A phenylalanine set in a loop between a proline and a lysine is the most distinctive residue of the site considered here, on an archaeal methyltransferase type 11 domain-containing protein. The binder is a nanobody, and both chains are numbered sequentially. All structures and binding effects described below are computed, and none has been measured in the laboratory.

Target sequence: MSKLEIGSGNKPKEGYLHFDIRNNVNADVVGDAKNLPFKDEEFSEVYSRFFLEHLFRKDAKIALREMYRVLKKEGTLEIIVPNIACFCKLFLNESGQKKEWALNKIYGFENYAEDHHYFGYDEETLKNFLIETGFREIERVKTEEQYLYLRAIK

Starting nanobody: QVQLQESGGGLVQPGGSLRLSCAASGLTISDAILSWYRQAPGKERELVATTSDPRDFTQYADSVKGRFTISRDNAKNTVSLQMNSLKPEDTAVYYCNLIYLGSGRFSKYWGQGTQVTVSS

Predicted starting complex, target first:
């Protein structure tokens, strides 16, 4: 199977080669997604869940170009990030623990250095990043409002 | 049948050097991702270094940057780890790992490990 998961963490997707920057999550390959150790057009699918928001804006664009590079023509990207628009509304409309939870989803949890969020995405922003990278046929997959789940074609 | 055989471990004093070698048989390493991992007593296995022919990729754990050098010899089908300025905290079993992405599939192989002990 020529499927790549970037940022697998402790919840690796079955059937995928697992790539993560963290040394302690049993990834198949440890490394930085800004420079993937794979050939051009190696994979039919790239999957990334709760990864891109942990990168500064410019680094996220570099990682997306690498995801594009390693995908076969007609290959698919599936990418999932927190929907910052949803958590901003929650922060404004709630109090107490729910308000604090919304902050954690906007900024990330502070348990590890890798937990921090360095950029936030709504649907338009993520679609624009994917278009700018060269992806086409970008569509939002139906899921819970608090997640942006986009599917795109190389 | 793919096999990985590590060699070059041993006992060395702090500040010393060792060179580990991993010979692969049954598979050509030129299209493979090759890594060294280590596991110290009571700790989880951790990445030390990775190399891949596409893009002349190399990566090192922060704890070994500047001291360790990963290299490979495609003609001899071997990957090596030059370890300089060794410290007691480098004491571990070192494992060779190979990931092959041929034919739209991937396969993972591990060696049996070689012990490195850094002690006065």
């Amino acid at each position: 199977m020529s499927k790549l998961e970037i940022g697998s963490g402790n919840k690796p997707k079955e059937g995928y080669l697992h790539f993560d920057i963290r040394n302690n999550v049993n990834a198949d390959v440890v490394g930085d997604a800004k420079n993937l150790p794979f050939k051009d057009e190696e994979f039919s699918e790239v999957y990334s869940r709760f990864f891109l928001e942990h990168l500064f804006r410019k680094d996220a664009k570099i990682a997306l170009r690498e995801m594009y590079r390693v995908l076969k023509k007609e290959g698919t990207l599936e990418i999932i990030v927190p929907n910052i628009a949803c958590f901003c509304k929650l922060f404004l409309n709630e109090s107490g623990q729910k308000k604090e939870w919304a902050l954690n989803k906007i900024y990330g949890f502070e348990n590890y250095a890798e937990d921090h969020h360095y950029f936030g995405y709504d649907e338009e922003t993520l679609k624009n990043f994917l278009i700018e990278t060269g992806f086409r046929e970008i569509e939002r997959v139906k899921t819970e409002e608090q997640y942006l789940y986009l599917r795109a074609i190389k | 049948q793919v096999q990985l055989q590590e060699s070059g471990g041993g006992l060395v004093q702090p500040g010393g050097s060792l060179r580990l070698s991993c010979a692969a048989s049954g598979l050509t390493i030129s299209d493979a991702i090759l890594s060294w991992y280590r596991q110290a007593p009571g700790k989880e296995r951790e990445l030390v270094a990775t190399t891949s022919d596409p893009r002349d990729f190399t990566q090192y754990a922060d704890s070994v940057k500047g001291r360790f050098t990963i290299s490979r010899d495609n003609a001899k089908n071997t990957v090596s780890l030059q370890m300089n300025s060794l410290k007691p905290e480098d004491t571990a079993v070192y494992y060779c790992n190979l990931i092959y992405l041929g034919s739209g599939r991937f396969s993972k192989y591990w060696g049996q490990g070689t012990q490195v002990t850094v002690s006065s």

In the starting model, the nanobody's I33 and L101 rest on that phenylalanine, target F38. Its CDR2 follows target N35, P37 and K39 and reaches E66, while CDR3 spans target M1, S2, L17 and D28. Each variant is built on the best design so far, termed the baseline. Mutations always refer to the nanobody.

When I33M is modeled, the complex is destabilized. In CDR1, I33 lies against target F38, whereas the methionine variant has no reliable placement on the target. A compact, branched side chain may suit this spot better than a longer, flexible one.

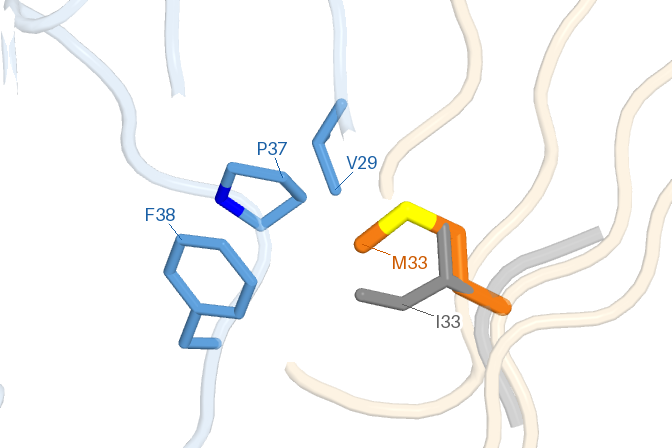
I33M beside target V29, P37 and F38, with the old side chain gray, the new one orange and target residues blue. In every panel, a dashed line is a polar contact in that particular model; the description keeps to bonds found in a majority of the models.

In terms of predicted binding, P54R, F57Y and Y100R together make the nanobody superior to the baseline. In CDR2, R54 lies against target K39 as the proline did, despite their like charges, and Y57 adds target L36 to the phenylalanine's contacts with N35 and P37. Position 100 in CDR3 makes no lasting contact in either form. Broader coverage of the loop may help, although no mutation is isolated. All three enter the baseline.

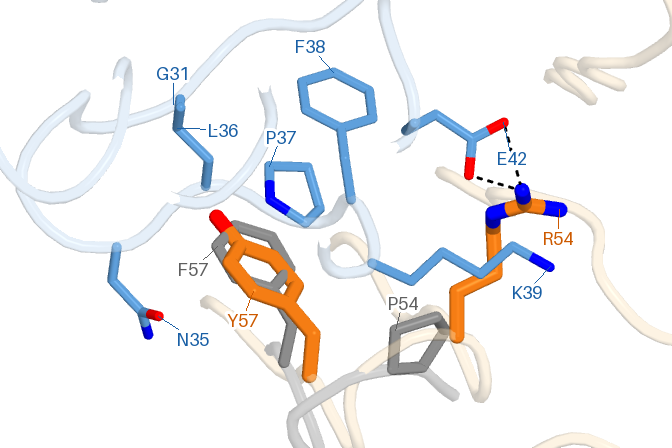
F57Y and P54R with target N35, L36, P37, F38 and K39.

The R105E variant is predicted to be comparable to the baseline. R105 in CDR3 only grazes target S2, and the glutamate has no persistent partner, so charge seems to matter little here. Arginine is retained.

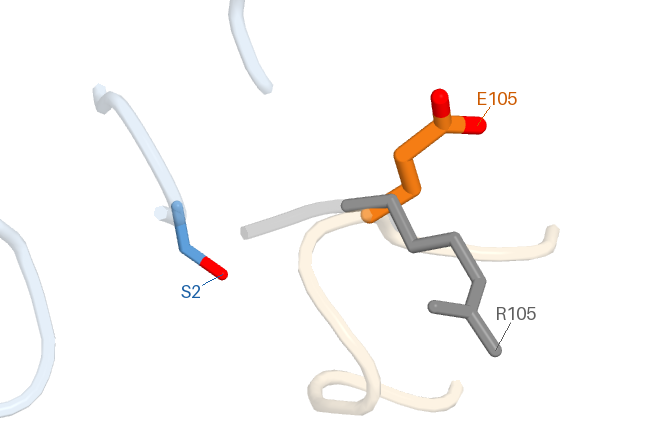
R105E near target S2.

Relative to the baseline, the variant combining S52F, R55N and T58E in CDR2 is predicted to bind worse. F52 lies along target P37, F38 and K39 but gives up the serine's hydrogen bond to the P37 backbone. N55 loses the arginine's salt bridge to target E66 and its contact with R69, while position 58 stays out of contact. The added hydrophobic surface apparently fails to repay the lost polar bonds.

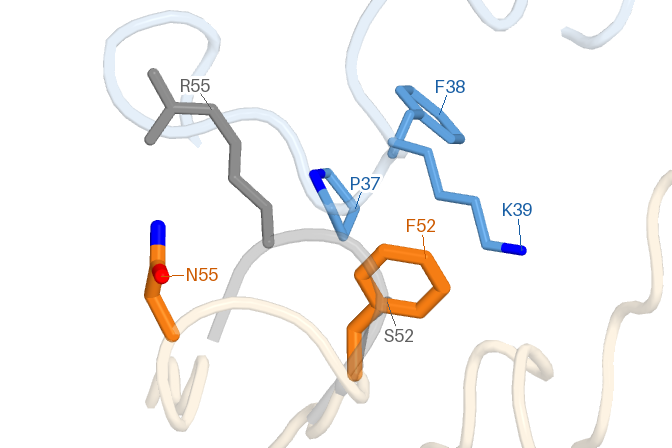
R55N and S52F with target P37, F38 and K39, the old binder laid onto the new pose.

With R55K, Y57D and G104I swapped in, the nanobody is expected to bind far more weakly. No dependable complex emerges. Lysine keeps the charge that R55 offers target E66, but aspartate removes the ring covering target N35, L36 and P37, and isoleucine adds bulk where G104 skims M1 and S2. Losing the ring is a plausible cause, though the effects cannot be separated.

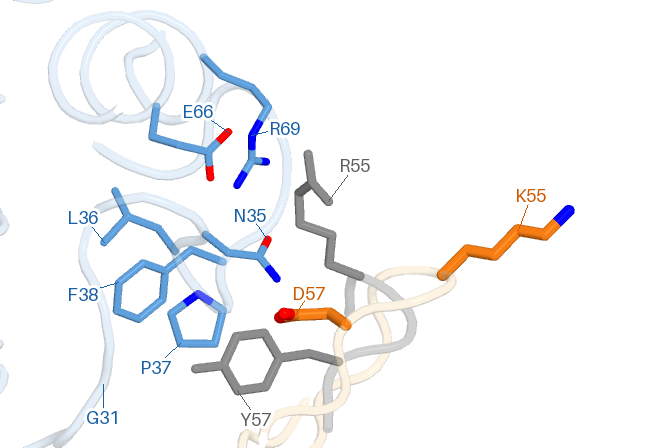
R55K and Y57D with target N35, L36, P37, E66 and R69.

For R105Y, the predicted interface is about as favorable as the baseline's. Tyrosine brushes target S2 just as arginine does. A backbone hydrogen bond appears between the nanobody's G102 and target S2 without evident benefit, and the mutation is not kept.

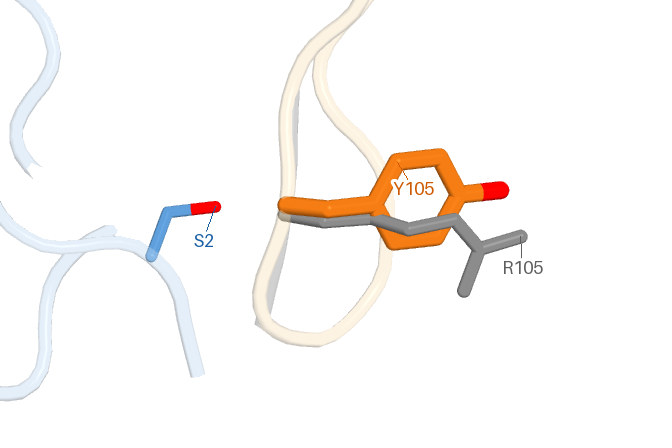
R105Y next to target S2.

Modeling G104V leaves the stability of the complex essentially unaffected. Like glycine, valine meets target M1 and S2 only lightly. The backbones of neighboring G102 and S103 gain hydrogen bonds to target S2 and M1, respectively, but such bonds to a presumably mobile chain end may be worth little. Glycine stays.

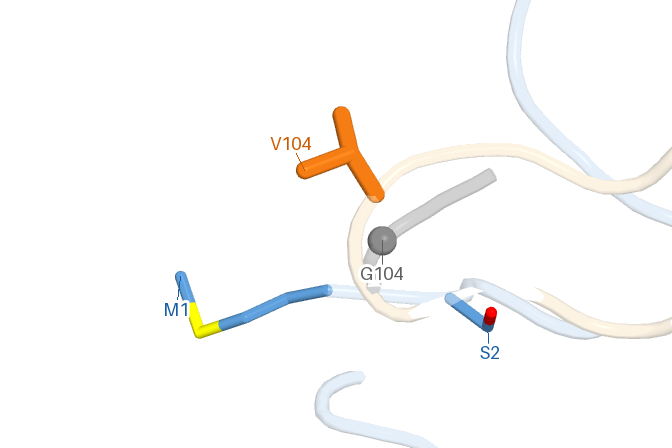
G104V alongside target M1 and S2.

Together, R54G, L101A and S103L make the binder far inferior to the baseline in computed binding. G54 keeps only a trace of the arginine's contact with target K39. L101 rests on target F38, E42 and F43, whereas alanine merely grazes S2 and E42, and L103 loses the serine's faint contact with M1. Shortening two interface side chains at once probably explains much of the decline.

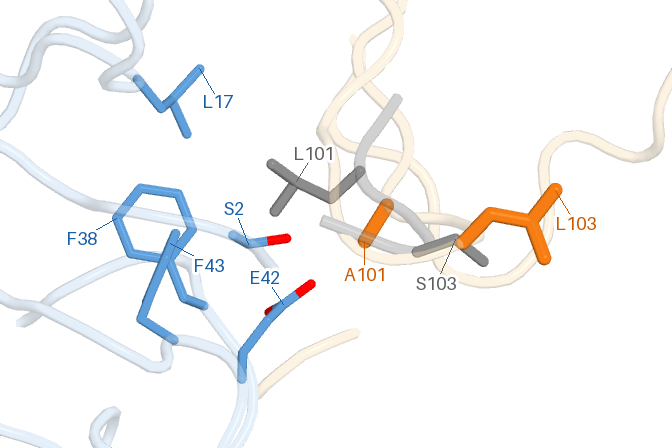
L101A and S103L with target S2, L17, F38, E42 and F43.

The nanobody carrying R105M is a close match for the baseline in predicted binding and does not replace it. Methionine, too, only skims target S2. With basic, acidic, aromatic and aliphatic side chains all faring alike, position 105 appears peripheral.

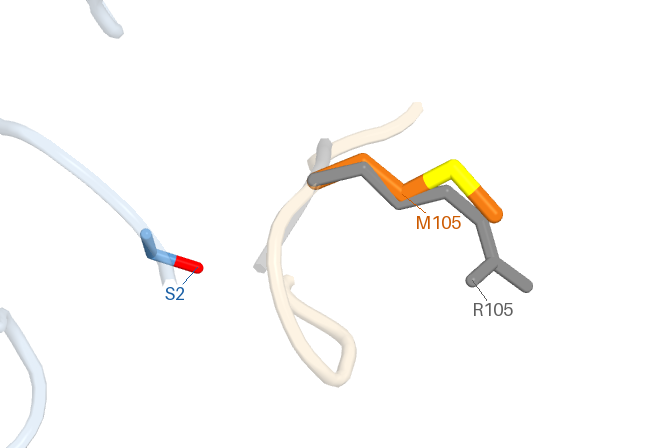
R105M close to target S2.

Compared with the baseline, the variant with I33T, R54E and L101Y is expected to bind far worse. The model cannot settle on a complex. Threonine makes the nanobody's contact with target F38 more polar, and tyrosine may crowd the space leucine occupies by F38, E42 and F43. Glutamate might seem a natural partner for target K39, but any such attraction does not rescue this combination.

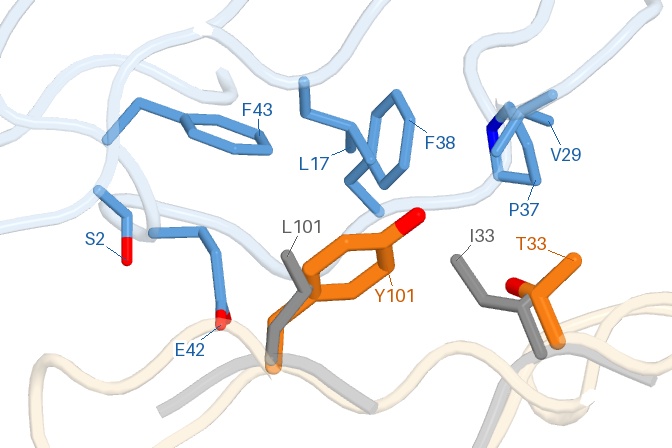
L101Y and I33T with target P37, F38, E42 and F43.

Introducing L101K yields a binder predicted to be stronger than the baseline. The lysine trades leucine's contacts with target F38, E42 and F43 for a hydrogen bond to S2, despite coming near the like-charged K72. Meanwhile, the nanobody's R54 reaches target F38 and eases its charge clash with K39, and its F106 reaches target F43 while leaving D28. The gain may therefore come from both the new bond and the repacking of neighbors. K101 is carried forward.

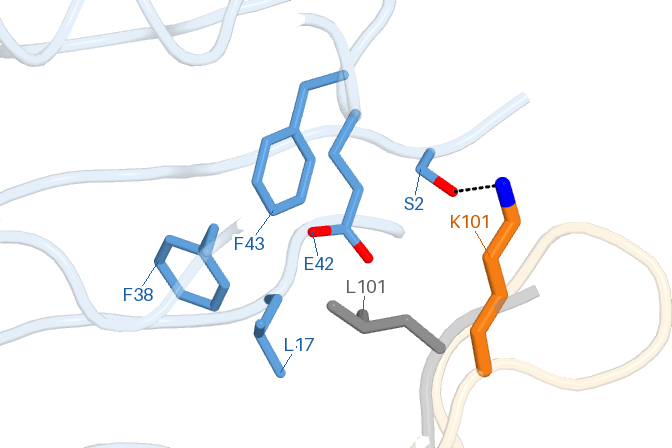
L101K among target S2, L17, F38, E42 and F43.

The modeled interface formed with D53S, K101L and F106Y is poorer than the baseline's. S53 in CDR2 loses the aspartate's salt bridge to target K39, and L101 returns to F38, E42 and F43 at the cost of the bond to S2. Y106 keeps target L17 but exchanges S2 and F43 for a hydrogen bond to D28. Reversing a favorable mutation probably contributes, as may the lost salt bridge.

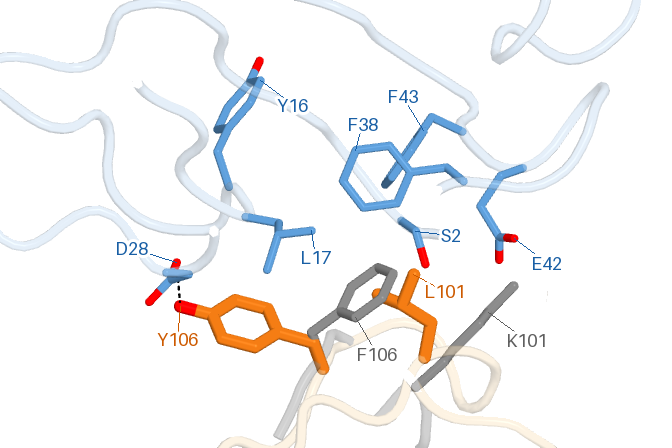
F106Y and K101L with target S2, L17, D28, F38, E42 and F43.

When D31N, T58I and F106W are modeled together, the complex is stabilized. Positions 31 and 58 have no lasting target contact before or after. F106 lies against target S2, L17 and F43, whereas W106 hydrogen-bonds to S2 and covers L17, F38, E42 and F43. The indole, with its broad face and NH donor, is the likeliest source of the gain, although it is not tested alone. All three mutations join the baseline.

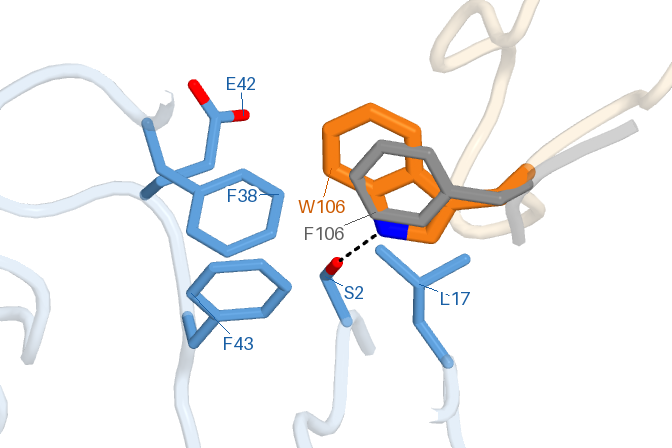
F106W with target S2, L17, F38, E42 and F43.

With R54W, I99Y and W106L, the nanobody is expected to be a far poorer binder than the baseline. No trustworthy arrangement is found. In the current baseline, R54 hydrogen-bonds to target N35 and the L36 backbone, lies against P37, F38 and R69, and forms a salt bridge with E66, a network tryptophan is unlikely to reproduce. Leucine also shrinks the broad contact made by W106, while tyrosine adds bulk where I99 meets target D28. Any of these may be responsible.

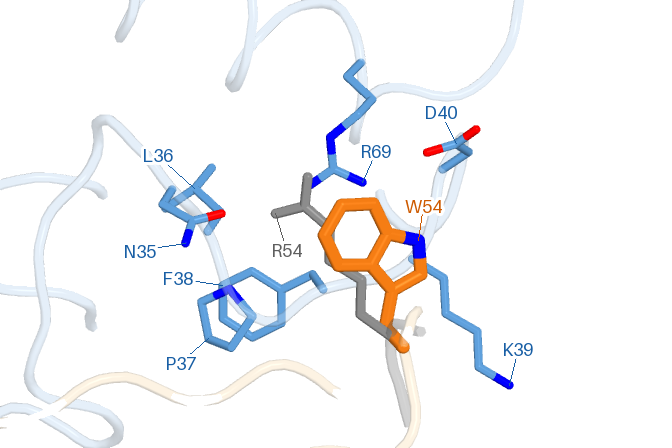
R54W with target N35, L36, P37, F38, K39 and R69.

The variant combining Y57V, K101L and K108N is predicted to be far weaker than the baseline. Y57 covers target N35, L36 and P37 and hydrogen-bonds to the N35 backbone, whereas valine reaches only P37. K101, by now bonded to both the backbone and the carboxylate of target E42, gives way to nonpolar contact with F38, E42 and F43. N108 forfeits the salt bridge to target D28, and the one between the nanobody's D53 and target K39 also disappears. These losses probably compound.

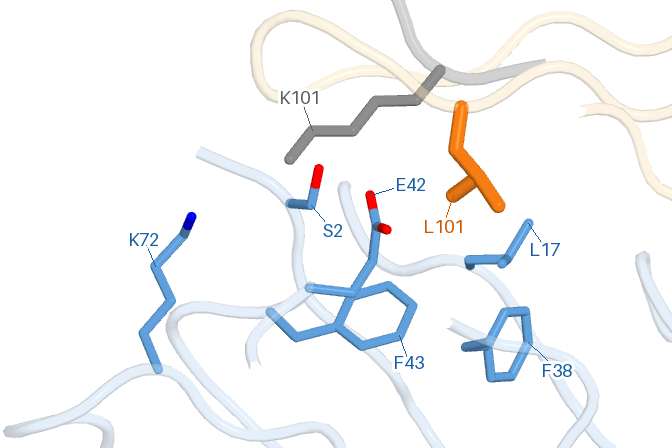
K101L with target F38, E42, F43 and K72.

The best design overall thus carries D31N, P54R, F57Y, T58I, Y100R, L101K and F106W. It is predicted to bind far better than the starting nanobody, with a confidently modeled interface.

Final nanobody: QVQLQESGGGLVQPGGSLRLSCAASGLTISNAILSWYRQAPGKERELVATTSDRRDYIQYADSVKGRFTISRDNAKNTVSLQMNSLKPEDTAVYYCNLIRKGSGRWSKYWGQGTQVTVSS

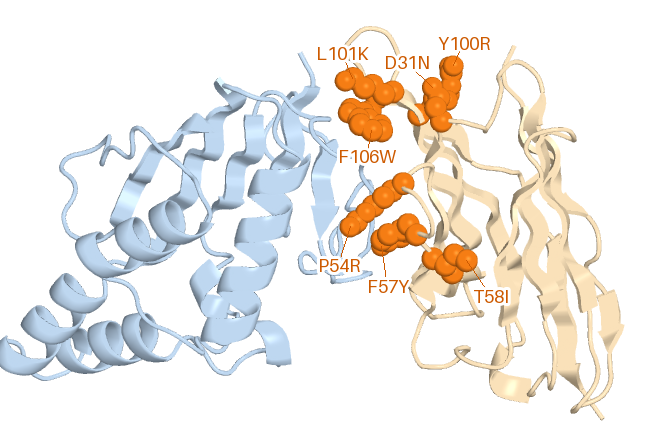
The whole final complex, with the target pale blue, the binder pale orange and side chains that differ from the start as orange spheres.

For this target, the predictions favor a hydrophobic core around F38, ringed by polar bonds. The nanobody supplies that core with a branched I33 on target P37 and F38, a tryptophan at 106 spanning L17, F38 and F43, and a tyrosine at 57 along N35 to P37. Around it, a small hydrogen-bond donor at 52 meets the target's P37 backbone, and D53, R54, K101 and K108 pair with target K39, E66, E42 and D28, respectively. Framework residues Y37, E44, E46 and L47 extend the contact over target N23, N24 and V30.

The models disfavor methionine at 33 and prefer lysine to leucine at 101. They also argue against shrinking the rings at 57 and 106 or removing the paired charges, although that evidence comes from combined mutations. Position 105, and valine at 104, offer little predicted gain.